Researcher: The surface this nanobody covers is a patch of loops and neighbouring strands on a bacterial family 12 glycosyl hydrolase.

The target is: MWNWQEGGPETLYACAYDNWYVESTQPDTTSVKTYPNVHFDINDLNGEPLSSYETITSTFAGAGPQVGIYNVAYDVWFNGVGWGGGTTELMIWLENFNQWPLGELEDTATFGGVTYDAFYYNDGDANVVTLVAQSTQYSGTLNLKEMFDWAIDTKGWIPENPTVNQIGYGVEICSTEDTMQTFTFTDFSVTMN

The starting nanobody is: QVQLVESGGGLVQAGDSLRLACAASGIDFTKTAMGWFRQAPGKEREYIARINAKGNKPYYADSVKGRYTISRDNAKNTAYLQMNSLKPEDTANYYCAAHDISKRGPGPDDFEYWGQGTQVTVSS

This is the structural model for those sequences.
């Protein structure tokens, strides 16, 4: 959970994990205020070896209001959850509005016909990979295993033989320009084989 | 407190070269991307160059590409802008800017820390 102490009012309206929306009013500053999301916890966050799965796919549908500063994103954790202790965070920004991720642009990669700008940040405590779609994807299906394997095998940004611990999807909200804005989510599934 | 201090500006003639320096303090320079902007009298501020924290991926605006070189010396906490083949239209106040890559930024052309500027005047 990001910096709630700086955040303004927010209400989550959930019919289901794949049918929900958020009304949020956030000050016009760049820090992440909240990350309303749904998540798939693997082995009660203890994880399973990524090598246990031949395929991992996920469906998504979500959109922001095109006001403020936000990213509609997957947030995936390896070797634990939370910064420190050798964990890795991988984010996939499917819609990015007026924001720049941690780290620097280090590469590009194409998955499922979509090209992503790949950002990497490591300071000994945090290890963060962020894939930013060059074109906004409001809905679709991701081959997550392919993306994870690329970050491990091609880039070495994720340690070899990791556990996968959590796969989340939602929106990091930084600003709504002090107005109430709505973020809507209508699909999410994870299939691991 | 983050401080950025530009130096190296002055009056030169067309065709001359100048090297600007931007000394940074109060920030971890190894985690800092650096940029250069300029503002001519009566004009909007122009983004002209950027160098990543590692120093190996420069960007240049078309108006200066081929004539300007951005670089950095992380041991000295300093970024540089080498300006060659200067023209009268390069006359402007030049600002360095910085972004802490350990934090989310406002966007690819925006920076949160700014210097006071150094004047470059190119006479014909």
């Amino acid at each position: 959970m990001w910096n709630w102490q700086e955040g303004g009012p927010e209400t989550l309206y959930a019919c289901a994990y794949d049918n929900w929306y958020v009304e949020s009013t956030q000050p016009d500053t760049t820090s992440v205020k909240t990350y309303p999301n749904v998540h798939f916890d693997i082995n009660d966050l203890n994880g399973e070896p990524l090598s246990s799965y031949e395929t991992i796919t996920s469906t998504f549908a979500g959109a922001g209001p095109q006001v403020g500063i936000y990213n509609v994103a997957y947030d995936v954790w390896f070797n634990g959850v939370g910064w420190g202790g050798g964990t890795t965070e991988l984010m996939i920004w499917l819609e990015n509005f007026n924001q720049w991720p941690l780290g620097e642009l280090e590469d590009t990669a194409t998955f499922g016909g979509v090209t992503y700008d790949a950002f990497y940040y490591n300071d000994g405590d945090a290890n963060v990979v962020t894939l930013v779609a060059q074109s906004t994807q409001y809905s679709g299906t991701l081959n997550l295993k392919e993306m994870f394997d690329w970050a491990i095998d091609t880039k070495g940004w994720i340690p070899e033989n990791p556990t996968v611990n959590q796969i989340g999807y939602g929106v990091e909200i930084c600003s709504t320009e002090d107005t109430m804005q709505t973020f809507t989510f209508t699909d999410f599934s994870v299939t691991m084989n | 407190q983050v401080q950025l201090v530009e130096s190296g500006g002055g009056l030169v003639q067309a065709g001359d070269s100048l090297r600007l320096a931007c000394a940074a303090s109060g920030i971890d320079f190894t985690k800092t991307a650096m940029g250069w902007f300029r503002q001519a009298p009566g004009k909007e501020r122009e983004y002209i160059a950027r160098i990543n924290a590692k120093g190996n991926k420069p960007y240049y605006a078309d108006s200066v590409k081929g004539r300007y070189t951005i670089s950095r010396d992380n041991a000295k906490n300093t970024a540089y802008l080498q300006m060659n083949s200067l023209k009268p239209e390069d006359t402007a106040n030049y600002y360095c800017a910085a972004h802490d890559i350990s934090k989310r930024g406002p966007g690819p052309d925006d920076f949160e820390y700014w210097g006071q500027g150094t004047q470059v005047t190119v006479s014909s």

How should I read the results?

Modeller: The structures and binding effects are all computed, so they may be mistaken. Numbering runs sequentially along each chain, with no antibody scheme. Edits are always in the binder, and each variant is compared with the working design, the best so far.

Researcher: What does Arg104 to His in CDR3 do?

Modeller: It is predicted to destabilize the complex, so Arg stays. Arginine lies against target Val32, Trp93, Pro101 and Leu102, hydrogen-bonds to Gln99 and forms a salt bridge with Glu172. The shorter, mostly neutral histidine probably cannot match that, though the variant has no reliable pose to confirm it.

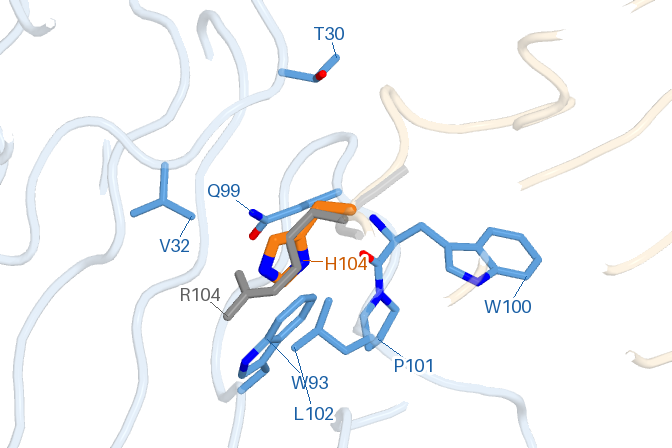
Arg104 to His, with the old side chain gray, the new one orange and target residues, including Val32, Trp93 and Gln99, blue. Each close-up shows one of several predicted models, with close polar atoms joined by dashes; only those that persist from model to model count as bonds in the text.

Researcher: And Lys31 to Ile in CDR1, Arg50 to Ser and Lys57 to Asn in CDR2, and Pro106 to Leu in CDR3?

Modeller: Together they are predicted to destabilize the complex, and none is kept. Leu106 gains packing on target Thr30 and Ile69, but binder position 31 loses its salt bridge to target Asp123, and position 50 its faint contact with Trp100. The hydrogen bond from position 57 moves from the backbone of target Glu106 to that of Leu105. The losses may outweigh the new packing.

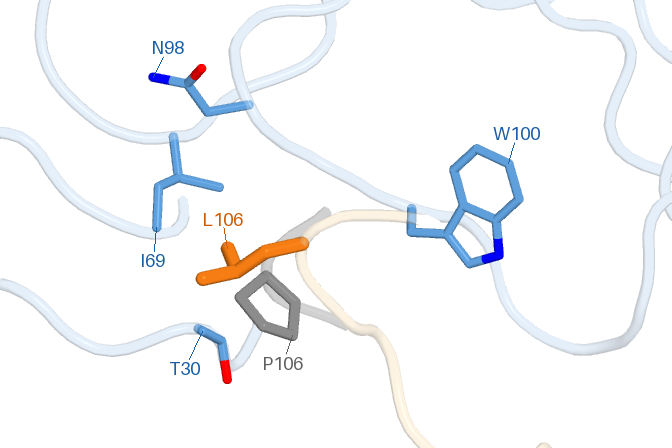
Pro106 to Leu, with target Thr30 and Ile69.

Researcher: What about Gly105 to Tyr in CDR3?

Modeller: A large destabilization is predicted. The glycine makes a backbone-to-backbone hydrogen bond with target Trp100, an approach that probably leaves no room for a ring. The variant cannot be placed confidently, and Gly stays.

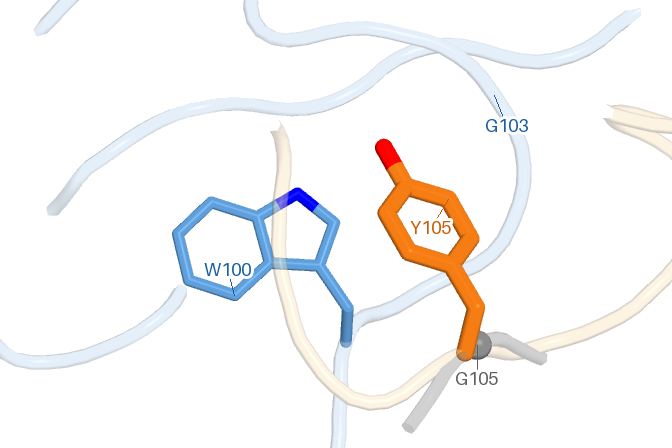
Gly105 to Tyr, with target Trp100 and Gly103.

Researcher: And Lys103 to Tyr in the same loop?

Modeller: That is predicted to destabilize the complex greatly and is dropped. The lysine only grazes target Pro101 and Leu102, and the variant's pose is uncertain, so the contacts don't explain it.

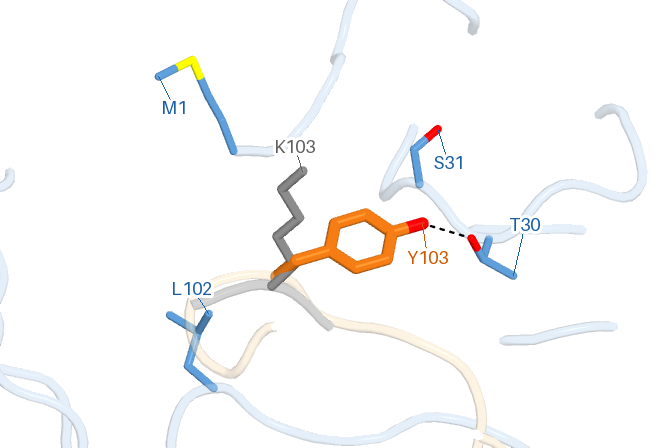
Lys103 to Tyr, with target Thr30, Ser31 and Leu102.

Researcher: What about Asn52 to Tyr in CDR2?

Modeller: It is predicted to stabilize the complex and enters the working design. Asparagine hardly reaches target Glu104, whereas the larger ring rests against this strand residue. Binder Lys54 also gains a backbone hydrogen bond to target Glu104 and packing on Glu106, suggesting that tyrosine helps seat CDR2 along the strand.

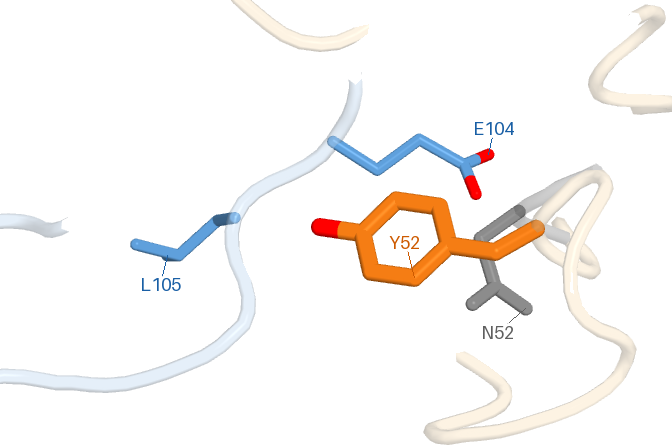
Asn52 to Tyr, with target Glu104 and Leu105.

Researcher: Suppose Tyr52 to Asn comes with Ile101 to Val, Lys103 to Arg and Pro108 to Ile in CDR3?

Modeller: The prediction is a strongly destabilized complex, so the set is discarded. Tyrosine's packing and the gains at binder Lys54 disappear, as does Lys31's salt bridge. Val101 no longer reaches target Tyr121, while Arg103 and Ile108 only brush the target. Other binder residues gain contact with target Trp100, apparently too little to compensate.

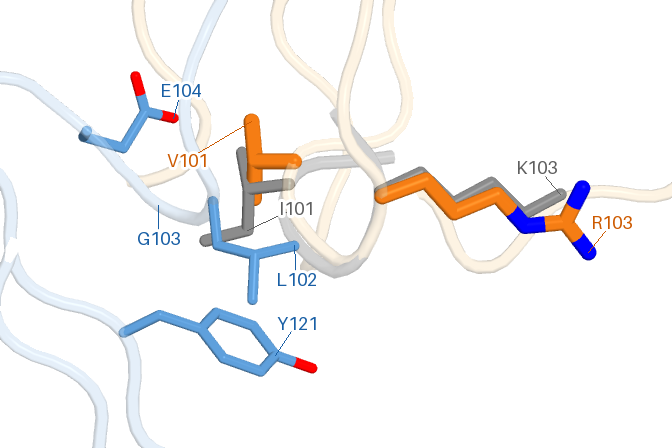
Ile101 to Val and Lys103 to Arg, with target Leu102, Gly103, Glu104 and Tyr121.

Researcher: How about Ala33 to Pro in CDR1, with Lys57 to Arg, Ile101 to Val and Ser102 to Leu?

Modeller: They are predicted to destabilize the complex severely and are left behind. Binder Ile101 and Ser102 both lean on target Tyr121, so resizing them may spoil that fit, while proline could strain CDR1. Without a dependable pose or separate edits, the cause stays open.

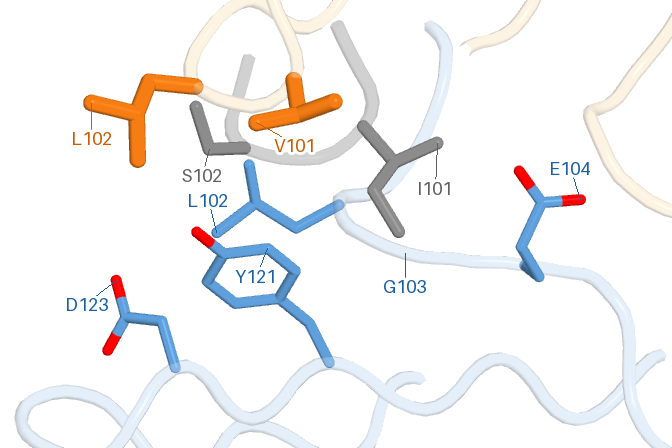
Ile101 to Val and Ser102 to Leu, with target Gly103, Glu104 and Tyr121.

Researcher: What does Ala53 to Ser in CDR2 do?

Modeller: Predicted stability is essentially unchanged, and Ala stays. Serine keeps the backbone hydrogen bond to target Glu104 and adds another through its hydroxyl. Binder Lys54, however, loses its hold on target Glu104 and Glu106, which may cancel the gain.

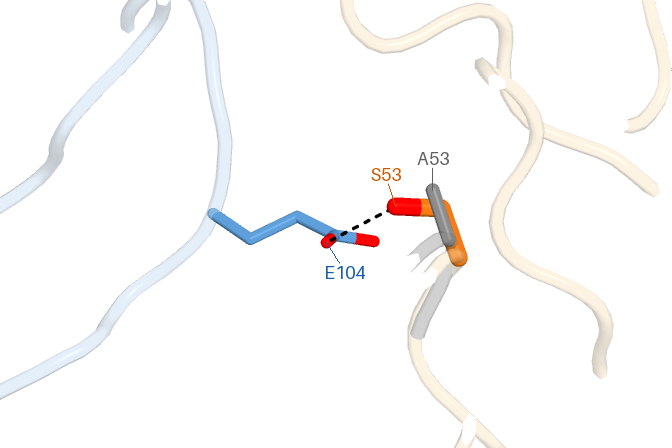
Ala53 to Ser, with target Glu104.

Researcher: And Ile101 to Pro?

Modeller: It is predicted to destabilize the complex sharply, so Ile remains. Isoleucine packs against target Gly103, Glu104 and Tyr121, and its backbone pairs with that of Gly103. Proline lacks an amide hydrogen and restricts the backbone, which could disrupt this arrangement. No trustworthy pose emerges.

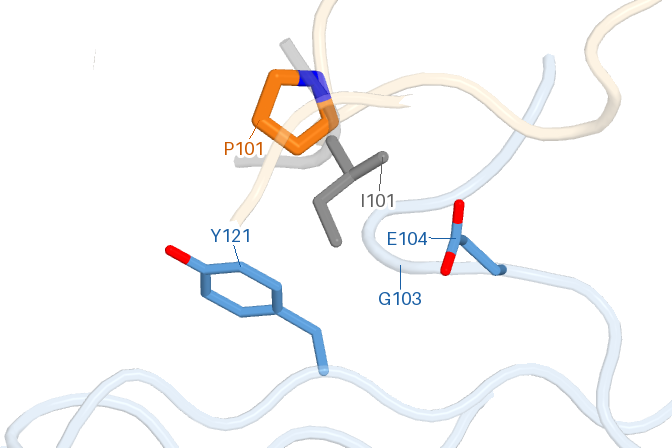
Ile101 to Pro, laid onto the earlier design's pose, with target Gly103, Glu104 and Tyr121.

Researcher: What about Lys57 to Arg with Pro108 to Ile?

Modeller: This pair is predicted to stabilize the complex, and both carry forward. Where proline meets target Trp100, Ile108 also reaches Pro101 and Phe119, a hydrophobic patch suited to its branched side chain. Binder Gly107 gains a backbone bond with target Asn98, and binder Tyr52 and Phe111 settle against Leu105 and Trp100 respectively. Arg57 loses lysine's hydrogen bond, and Lys31 its salt bridge. Better packing is a plausible explanation, but neither edit is isolated, and each also appears in an earlier, disfavored set.

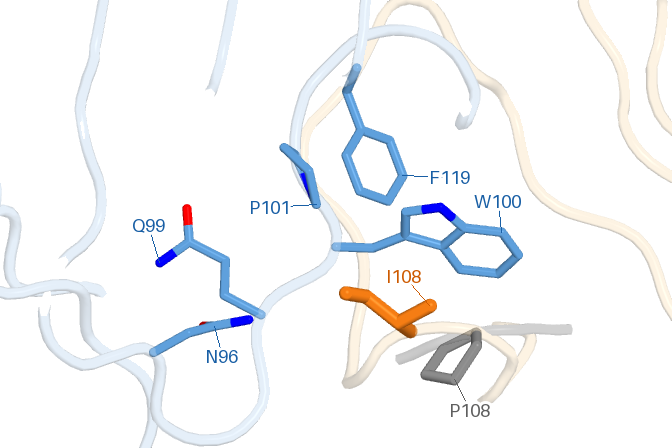
Pro108 to Ile, with target Trp100, Pro101 and Phe119.

Researcher: And Thr32 to Val in CDR1, with Tyr52 to Asn, Gly107 to Ala and Ile108 to Lys?

Modeller: Heavy destabilization is predicted, and the working design stands. The variant has no credible pose. It removes the ring lying on target Glu104 and Leu105, changes the glycine bonded to Asn98, and puts a charge where isoleucine meets the hydrophobic patch. Any of these could contribute.

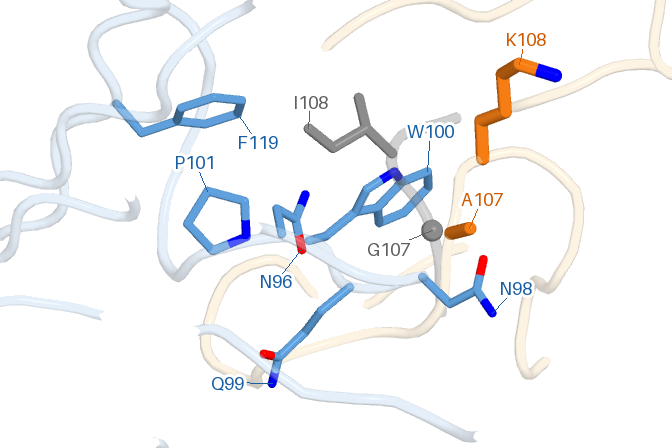
Ile108 to Lys and Gly107 to Ala, with target Asn98, Trp100, Pro101 and Phe119.

Researcher: What happens with Lys103 to Arg and Pro106 to Gly?

Modeller: They are predicted to destabilize the complex greatly, so this variant is set aside. Proline's packing on target Thr30 and backbone bond with Trp100 give way to glancing contacts, and Arg103 stays peripheral. Binder Arg104 gains a salt bridge to target Glu89 but loses its grip on Gln99 and Pro101. Glycine may loosen the loop in this setting.

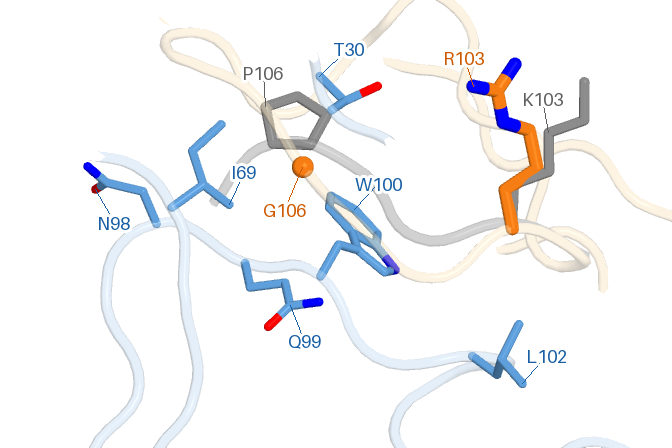
Pro106 to Gly and Lys103 to Arg, with target Thr30, Trp100 and Leu102.

Researcher: And Lys103 to Arg and Pro106 to Gly together with Asn56 to Ile in CDR2 and Phe111 to His in CDR3?

Modeller: The combination is predicted to stabilize the complex and becomes the working design. Ile56 packs against target Leu105 and Glu106, where asparagine has no lasting contact. The pose shifts: Gly106 makes backbone bonds with target Thr30 and Trp100, and binder Ala33, Arg50 and Tyr52 close around that tryptophan. His111 keeps phenylalanine's packing there, Arg103 remains marginal, and Arg104 gives up target Val32, Trp93 and its bond to Gln99. Adding the edits at 56 and 111 thus reverses the outcome, perhaps by favoring the new pose, though their shares cannot be separated.

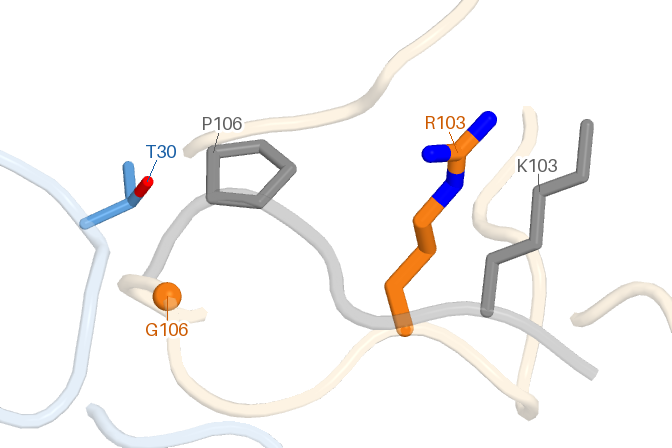
Pro106 to Gly and Lys103 to Arg, with target Thr30 and the old binder laid onto the new pose.

Researcher: How about Tyr52 to Ile and His111 to Leu?

Modeller: The complex is predicted to be strongly destabilized, so both rings stay. Each lies against target Trp100, and tyrosine also covers Glu104, Leu105 and Phe119. Branched aliphatic groups may be poor substitutes for flat rings here, although the variant's placement is unresolved.

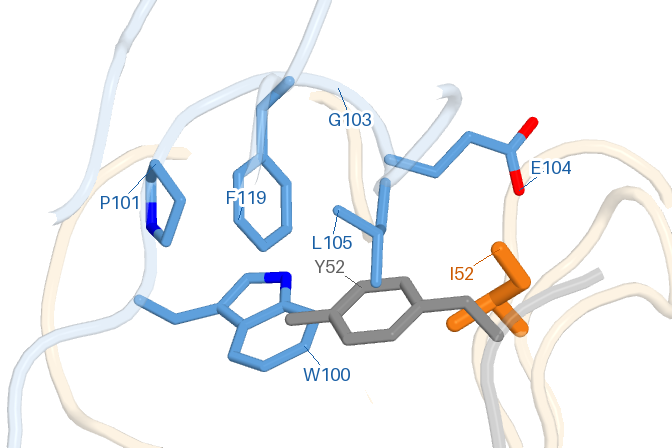
Tyr52 to Ile, with target Trp100, Glu104, Leu105 and Phe119.

Researcher: And Tyr52 to Arg, Ala53 to His, Arg104 to Lys and Ile108 to Glu?

Modeller: These are predicted to destabilize the complex severely, and none is adopted. Charges replace binder Tyr52 and Ile108, both partners of target Trp100, which seems a likelier cause than changing Arg104, now only skimming target Trp83 and Leu102. With no reliable pose, that remains an inference.

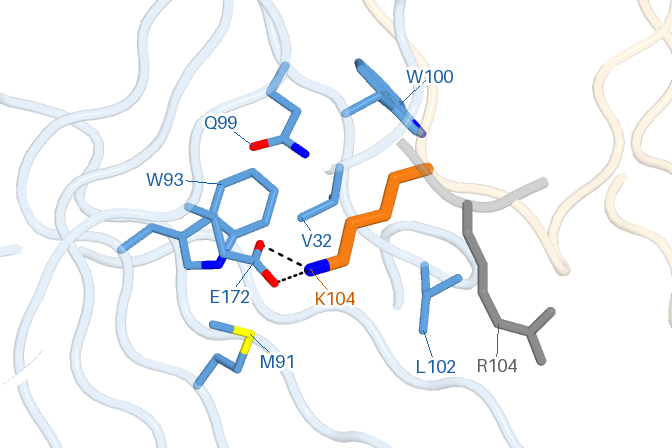
Arg104 to Lys, with target Val32, Trp93, Leu102 and Glu172.

Researcher: What about Ile56 to Pro with Ile108 to Leu?

Modeller: A large destabilization is predicted, and both isoleucines stay. Leu108 preserves the contacts with target Asn98 and Trp100, while Pro56 keeps Leu105 but loses Glu106. Binder Lys54 also stops packing on Glu106, and binder Ala33 and His99 on Trp100, although Gly55 and Tyr59 gain target contacts. Proline may reshape CDR2, but leucine cannot be cleared.

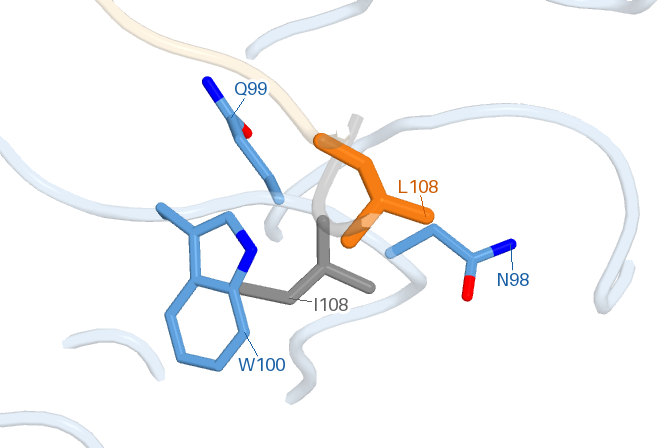
Ile108 to Leu, with target Asn98, Gln99 and Trp100.

Researcher: Which design is best overall?

Modeller: The one carrying Asn52 to Tyr, Asn56 to Ile, Lys57 to Arg, Lys103 to Arg, Pro106 to Gly, Pro108 to Ile and Phe111 to His. Its complex is predicted to be far more stable than the starting one, with a confidently modelled interface.

Its sequence is: QVQLVESGGGLVQAGDSLRLACAASGIDFTKTAMGWFRQAPGKEREYIARIYAKGIRPYYADSVKGRYTISRDNAKNTAYLQMNSLKPEDTANYYCAAHDISRRGGGIDDHEYWGQGTQVTVSS

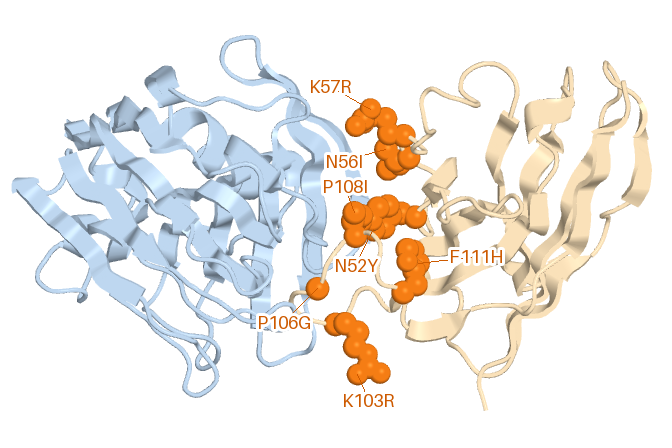
The final complex, with the target pale blue, the binder pale orange and side chains that differ from the start as orange spheres.

Researcher: So what does this target want from a binder?

Modeller: The predictions favor surrounding target Trp100 while covering the strand from Glu104 to Glu106. Binder Tyr52 does both, and is the only edit with a predicted benefit on its own. The favored combination adds hydrophobic isoleucines at 56 and 108, a ring at 111, and positive charges at 54 and 57, which pair with target Glu106 and Asp117. Binder Ile101, Gly106 and Ile108 hold the target's loops through backbone hydrogen bonds, while the small Ser102 rests on target Tyr121.

The predictions disfavor proline at binder position 101, tyrosine at 103 or 105 and, in the starting pose, histidine at 104. Less certainly, because the edits come in groups, they argue against losing the rings at 52 and 111, a charge at 108 or proline at 56. They also favor judging loop edits in context, since Arg103 with Gly106 fares well here only alongside Ile56 and His111.